Biochemist: The target is the phage tail assembly chaperone protein (E, or 41 or 14) from Pseudobacteriovorax antillogorgiicola: MKYELIYPMEFEGEEITAIKLTEFLTVGQSRAISRAQSIEDEEERGLEIMAIILQKPRAFIDQLSTDDLEEISDDVERLLSKPKKNRRRRGGDQIQKTAANSI

The starting nanobody, numbered sequentially along its chain, is: QVQLVESGGGLVQAGGSLRLSCAASGYTDSLLLVGWYRQAPGKERELVAGIYLRLGLTYYADSVKGRFTISRDNAKNTVYLQMNSLKPEDTAVYYCAARDWDSRTFDYWGQGTQVTVSS

Structural biologist: All structures and binding effects here are computed rather than measured, and could be mistaken.

Biochemist: The first variant combines L31Y, L55I, L57Y and S103M. In CDR2, L55 lies against the target's G46, I49, S73, V76 and L80, and L57 against E43, G46 and L47. L31 and S103 only graze the target. Does this variant lose predicted affinity?

Structural biologist: Yes, a great deal, and it has no reliable docking position. Branching at 55 or a hydroxyl at 57 might fit that largely nonpolar patch badly, but the four substitutions can't be separated. The starting design stays.

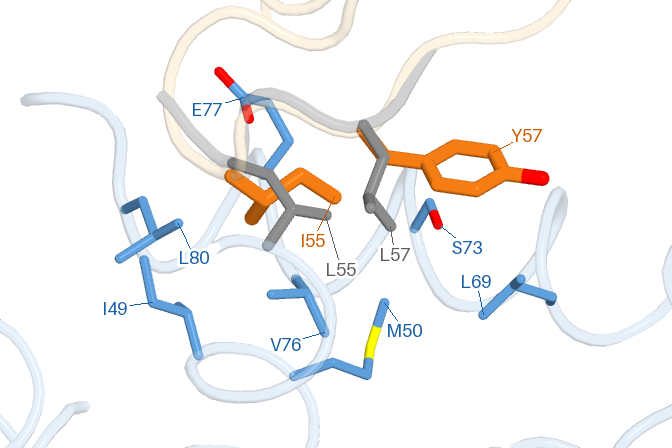
L55I and L57Y overlaid on the earlier pose near target I49, M50 and V76, with old side chains gray, new ones orange and target residues blue. Throughout, dashed lines are the polar contacts of just the one model drawn; the description keeps to bonds found in a majority of the models.

Biochemist: Next come G56T and D100K. G56 brushes the target's E42, and D100 in CDR3 has no lasting contact. Is this predicted to be the better binder?

Structural biologist: No, predicted worse, so we keep the start. T56 hydrogen-bonds to target R45, but the binder moves, R54 loses its salt bridge to target E77, and L55 and L57 each lose a contact. Those losses may outweigh the new bond.

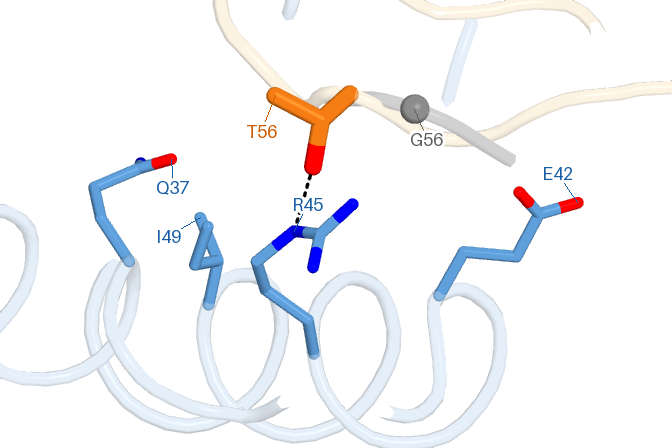
G56T beside target E42 and R45.

Biochemist: Now D29F, L32F, Y59G and R104Y. In CDR1, D29 skims target K82 and L32 rests on E77 and R78. Y59 touches target E70 and hydrogen-bonds to S73, while R104 has no regular partner. What verdict would you give?

Structural biologist: Unfavourable; predicted binding goes down, and the start stands. The nanobody docks differently, with F29 on target P83 and I95, F32 adding D74, and Y104 on R78. G59 holds nothing, and the new rings apparently don't compensate for the rearrangement.

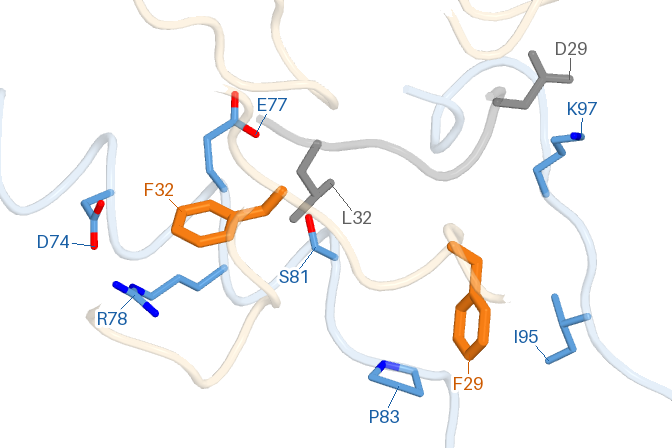
L32F and D29F with target D74, E77, R78, P83 and I95.

Biochemist: Take S30W, R54Y, Y59N and W101D. S30 is unengaged, and Y59 meets target E70 and S73. R54 lies along target E77, L80 and S81, holding E77 by a salt bridge and a backbone hydrogen bond. W101's backbone bonds to target R78. What's the verdict?

Structural biologist: Unfavourable, with weaker binding expected, so none is kept. W30 reaches target K85 and R87, and Y54 retains everything but the salt bridge. N59 disengages, and D101 touches R78 without the hydrogen bond. Several small losses may add up.

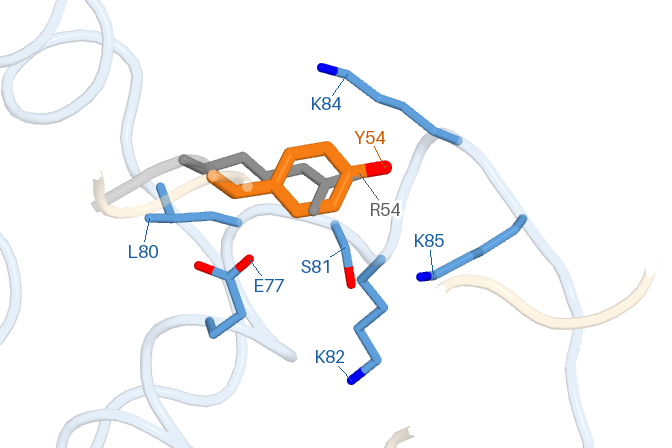
R54Y against target E77, L80 and S81.

Biochemist: Consider Y52H alone. This CDR2 tyrosine covers target S73, D74 and E77, and hydrogen-bonds to D74 and the backbone of E70. Does the modelled binder now bind more or less avidly?

Structural biologist: Far less avidly, it seems, and it finds no convincing placement. Histidine is shorter and probably can't span the same partners on this acidic helix. The tyrosine stays.

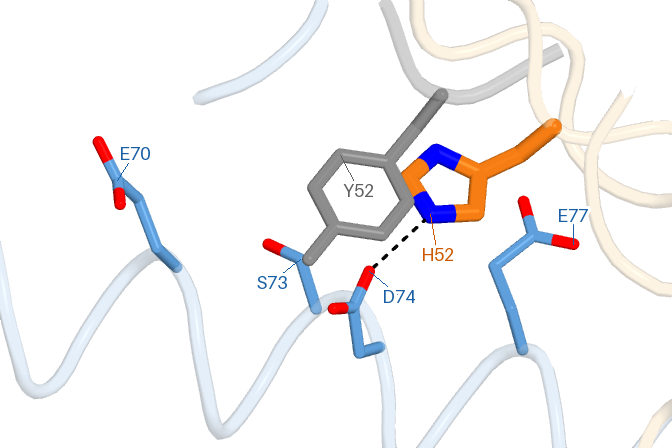
Y52H with target E70, S73, D74 and E77.

Biochemist: Next are L33V, Y52R, L57F and R104K. Y52 has those same partners, L57 sits on target E43, G46 and L47, and neither L33 nor R104 makes lasting contact. Would you predict weaker or stronger binding?

Structural biologist: Stronger, most likely, making this the best design so far. R52 keeps the bond to target E70's backbone and forms a salt bridge with D74. K104 pairs with target E71 and D74, F57 covers G46, L47 and M50, and V33 makes no contact. Positive charges on acids and a ring on nonpolar residues make chemical sense, though the credit is shared.

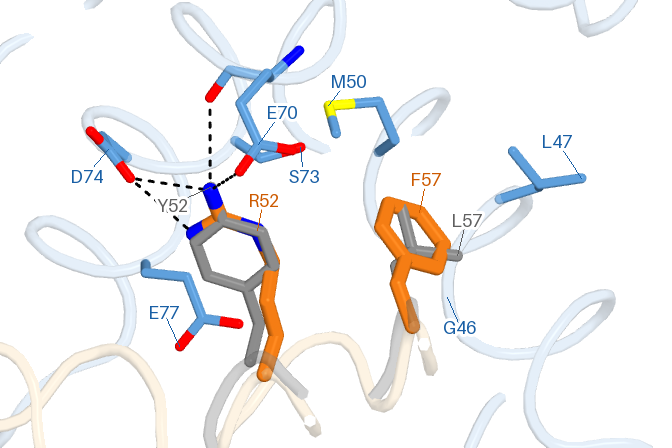
Y52R and L57F with target L47, M50, E70 and D74.

Biochemist: On that new design, take R52K and W101Y. R52 grips target E70 and D74, while W101 touches R78 and R87 and bonds to R78 through its backbone. Is predicted affinity lost?

Structural biologist: No, it is roughly preserved, and the best design so far is unchanged. K52 retains both polar links and adds a hydrogen bond to target S73, while Y101 still holds R78. K104 loses its bridge to D74. Lysine seems long and positive enough to stand in for arginine.

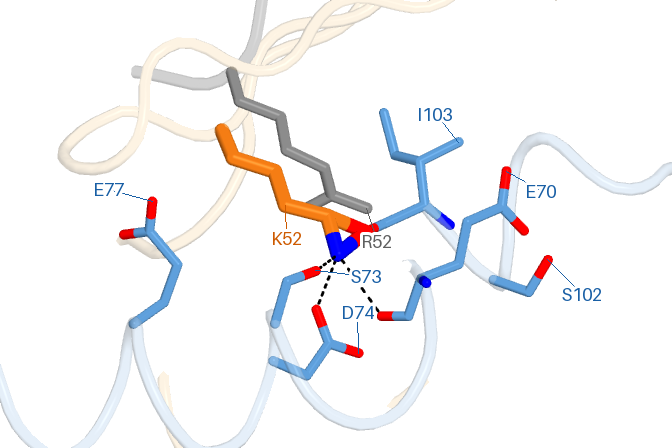
R52K with target E70, S73, D74 and E77.

Biochemist: Now D29L, G56Q, D102L and K104D. D29 touches target K82, G56 grazes E42 and E77, D102 is free, and K104 bridges E71 and D74. Is this the better binder in the predictions?

Structural biologist: No, far worse, with no dependable docking, so it is dropped. D104 would face two target acids, making repulsion a plausible cause, although the other substitutions may contribute.

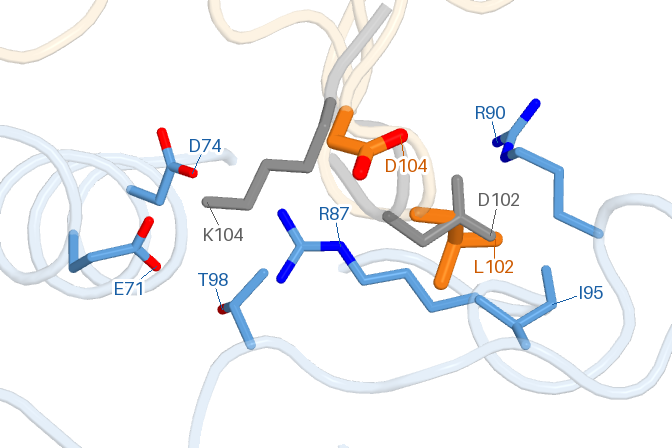
D102L and K104D overlaid on the earlier pose, with target E71, D74, R87 and R90.

Biochemist: What verdict would you give T28I, at a CDR1 position with no regular target partner?

Structural biologist: Neutral; computed binding is flat, and it isn't carried forward. The binder moves somewhat, but I28 also stays clear of the target, which probably explains the indifference.

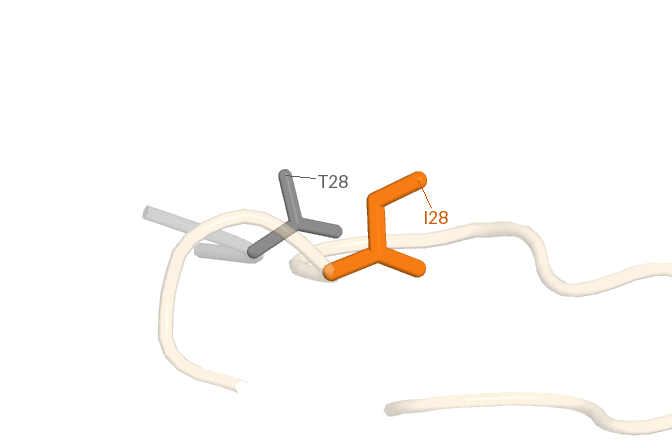
T28I, with no target residue close enough to be drawn.

Biochemist: Also in CDR1 are L32I and V34M. L32 rests on target E77, and V34 is off the interface. What's the verdict?

Structural biologist: Favourable: predicted binding improves, and this becomes the best design so far. I32 still meets E77 and M34 meets no target residue, so the contacts don't explain it. The binder resettles, perhaps because the loop is supported differently.

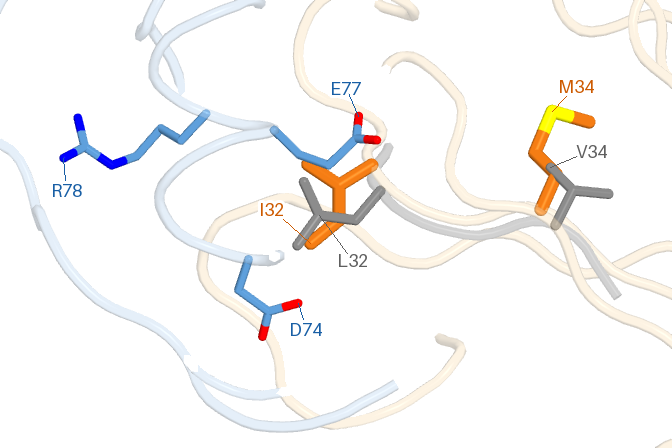
L32I and V34M near target D74, E77 and R78.

Biochemist: From there, take I32F and R54E. Both existing residues touch target E77, with R54 adding its salt bridge, backbone bond and contacts with L80 and S81. Does the modelled binder bind more or less avidly?

Structural biologist: Much less avidly, it seems, so neither is kept. F32 spreads over target D74, E77 and R78, but E54 loses all its links except a touch on E77. Placing acid against acid is a likely cause, though F32 has now appeared in two losing variants.

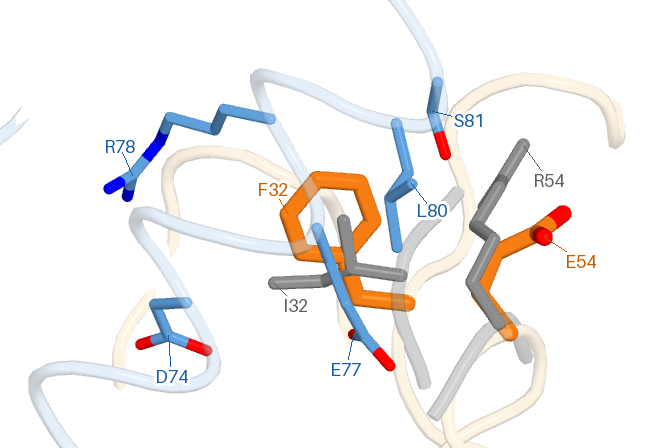
R54E and I32F with target E77, R78, L80 and S81.

Biochemist: Next is R52H alone. R52 now forms salt bridges with both E70 and D74 on the target and bonds to E70's backbone. Would the prediction be weaker or stronger than the best design so far?

Structural biologist: Much weaker, most likely. H52 hydrogen-bonds to D74 and touches S73 and E77, but loses E70 and both salt bridges. Since uncharged tyrosine is tolerated here, reach probably matters as well as charge. Arginine stays.

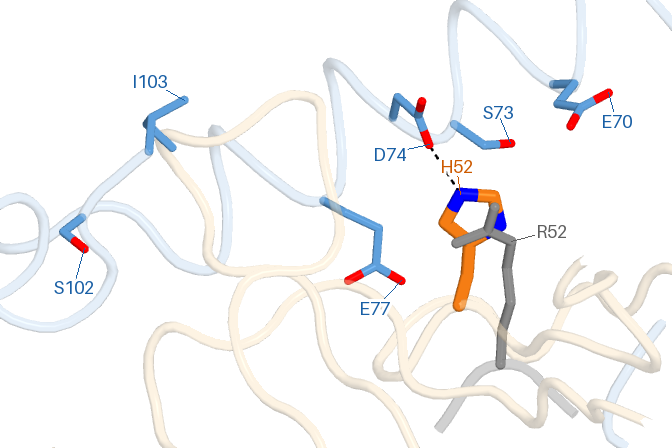
R52H with target E70, S73, D74 and E77.

Biochemist: D100G replaces a CDR3 aspartate that has no persistent target contact. Does the variant lose predicted affinity?

Structural biologist: No, it gains affinity in the prediction and becomes the best design so far. G100 doesn't engage the target either, so the effect looks indirect. Glycine may let the loop settle better. Removing a negative charge could help too, but the earlier variant containing D100K fared worse.

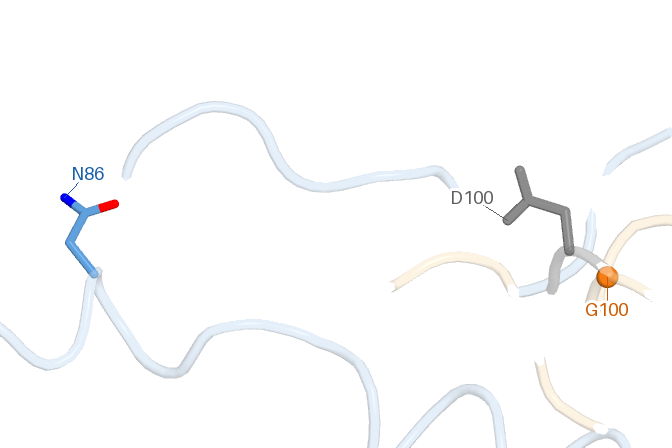
D100G near target N86.

Biochemist: On that background come L55R and W101Y. L55 nestles among target G46, I49, M50, S73, V76 and E77, with a backbone bond to E77, and W101 leans on R78. Is this predicted to be the better binder?

Structural biologist: No, far worse, and it is discarded. The nanobody docks another way, with R55 bridging target E70, E71 and D74, and Y101 touching R78 and K82. W101Y was tolerated alongside R52K, so suspicion falls on L55R. New salt bridges apparently can't replace leucine's nonpolar fit.

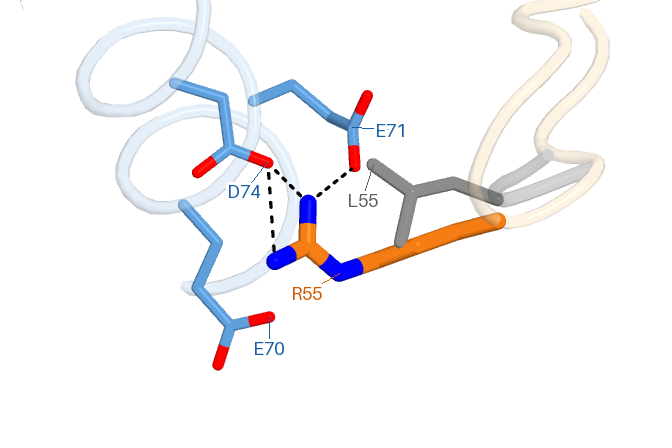
L55R with target E70, E71 and D74, the old binder overlaid on the new pose.

Biochemist: R54 has its salt bridge and backbone bond to target E77, and also touches L80 and S81. What verdict would you give R54H?

Structural biologist: Neutral; expected binding is flat, and R54 stays. H54 keeps the backbone bond and all three neighbours, while L55 picks up target L80. The salt bridge therefore looks dispensable, and may not be why the earlier R54Y variant suffered.

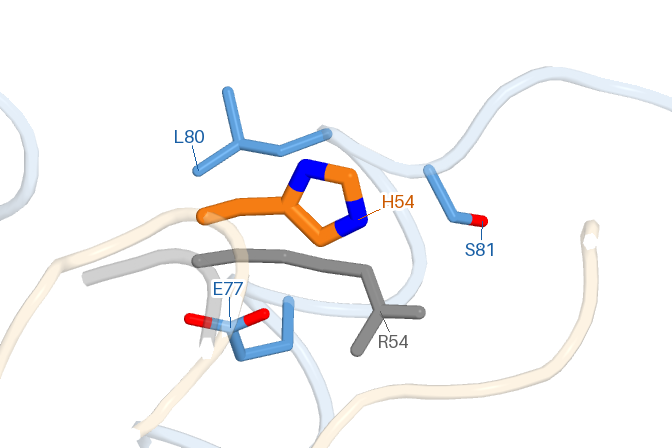
R54H against target E77, L80 and S81.

Biochemist: Now D29N, L53G, F57P and D102Q. D29 and L53 just brush target S81 and E77 respectively, F57 covers G46, L47 and M50, and D102 is unengaged. What's the verdict?

Structural biologist: Unfavourable, with much weaker predicted binding and no trustworthy docking, so it is set aside. Proline removes the aromatic surface and, along with glycine at 53, could distort CDR2, but no substitution is isolated.

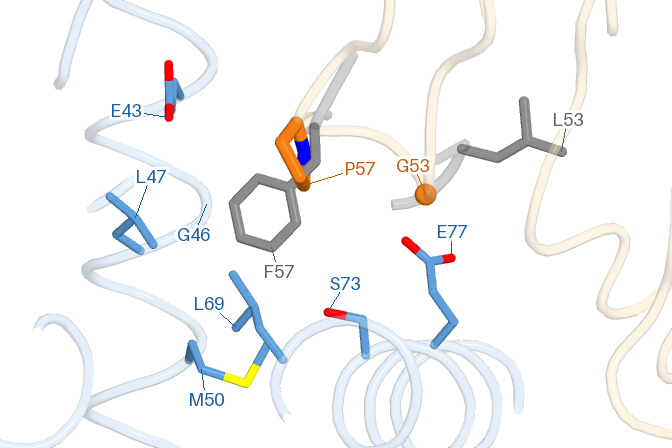
F57P and L53G overlaid on the earlier pose, with target G46, L47, M50 and E77.

Biochemist: K104 forms salt bridges with target E71 and D74. After K104N, does the modelled binder bind more or less avidly?

Structural biologist: Far less avidly, it seems, so lysine stays. N104 only skims target D74 and R78, and as the binder moves, R52 loses its salt bridge to E70. This single substitution suggests that lysine's charge and reach steady the wider interface.

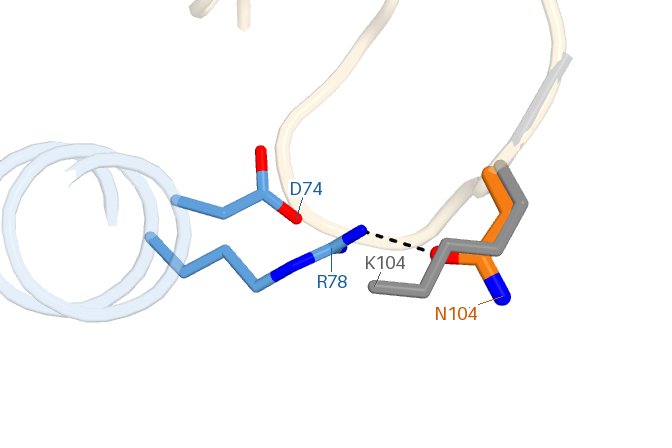
K104N with target D74 and R78, the old binder overlaid on the new pose.

Biochemist: Which design is best overall?

Structural biologist: The one carrying L32I, L33V, V34M, Y52R, L57F, D100G and R104K. It is predicted to bind far better than the start, with a confidently modelled interface: QVQLVESGGGLVQAGGSLRLSCAASGYTDSLIVMGWYRQAPGKERELVAGIRLRLGFTYYADSVKGRFTISRDNAKNTVYLQMNSLKPEDTAVYYCAARGWDSKTFDYWGQGTQVTVSS

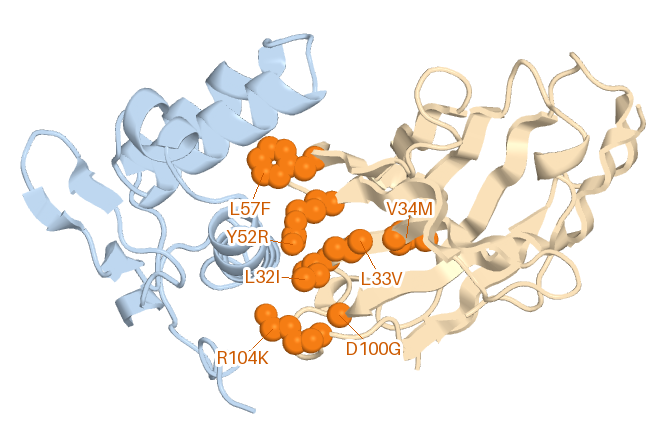
The final complex, with the target pale blue, the binder pale orange and side chains that differ from the start as orange spheres.

Biochemist: What does this target want from a binder?

Structural biologist: The predictions favour long, positive side chains facing its acidic E70, E71 and D74: arginine or lysine at binder position 52 and lysine at 104, supported by R99. Beside them, they favour leucine at 55 and phenylalanine at 57 over the target's G46, L47, I49, M50 and V76. Backbone bonds from binder positions 54 and 55 hold target E77, and 54 accepts arginine or histidine. Binder I32 and W101 add contact with E77 and R78, framework R72 pairs with target E42, and glycine is favoured at 100.

The clearest things to avoid are histidine at 52 and asparagine at 104. With less certainty, because they come in combinations, the predictions also disfavour acids at 54 or 104, arginine at 55 and proline at 57.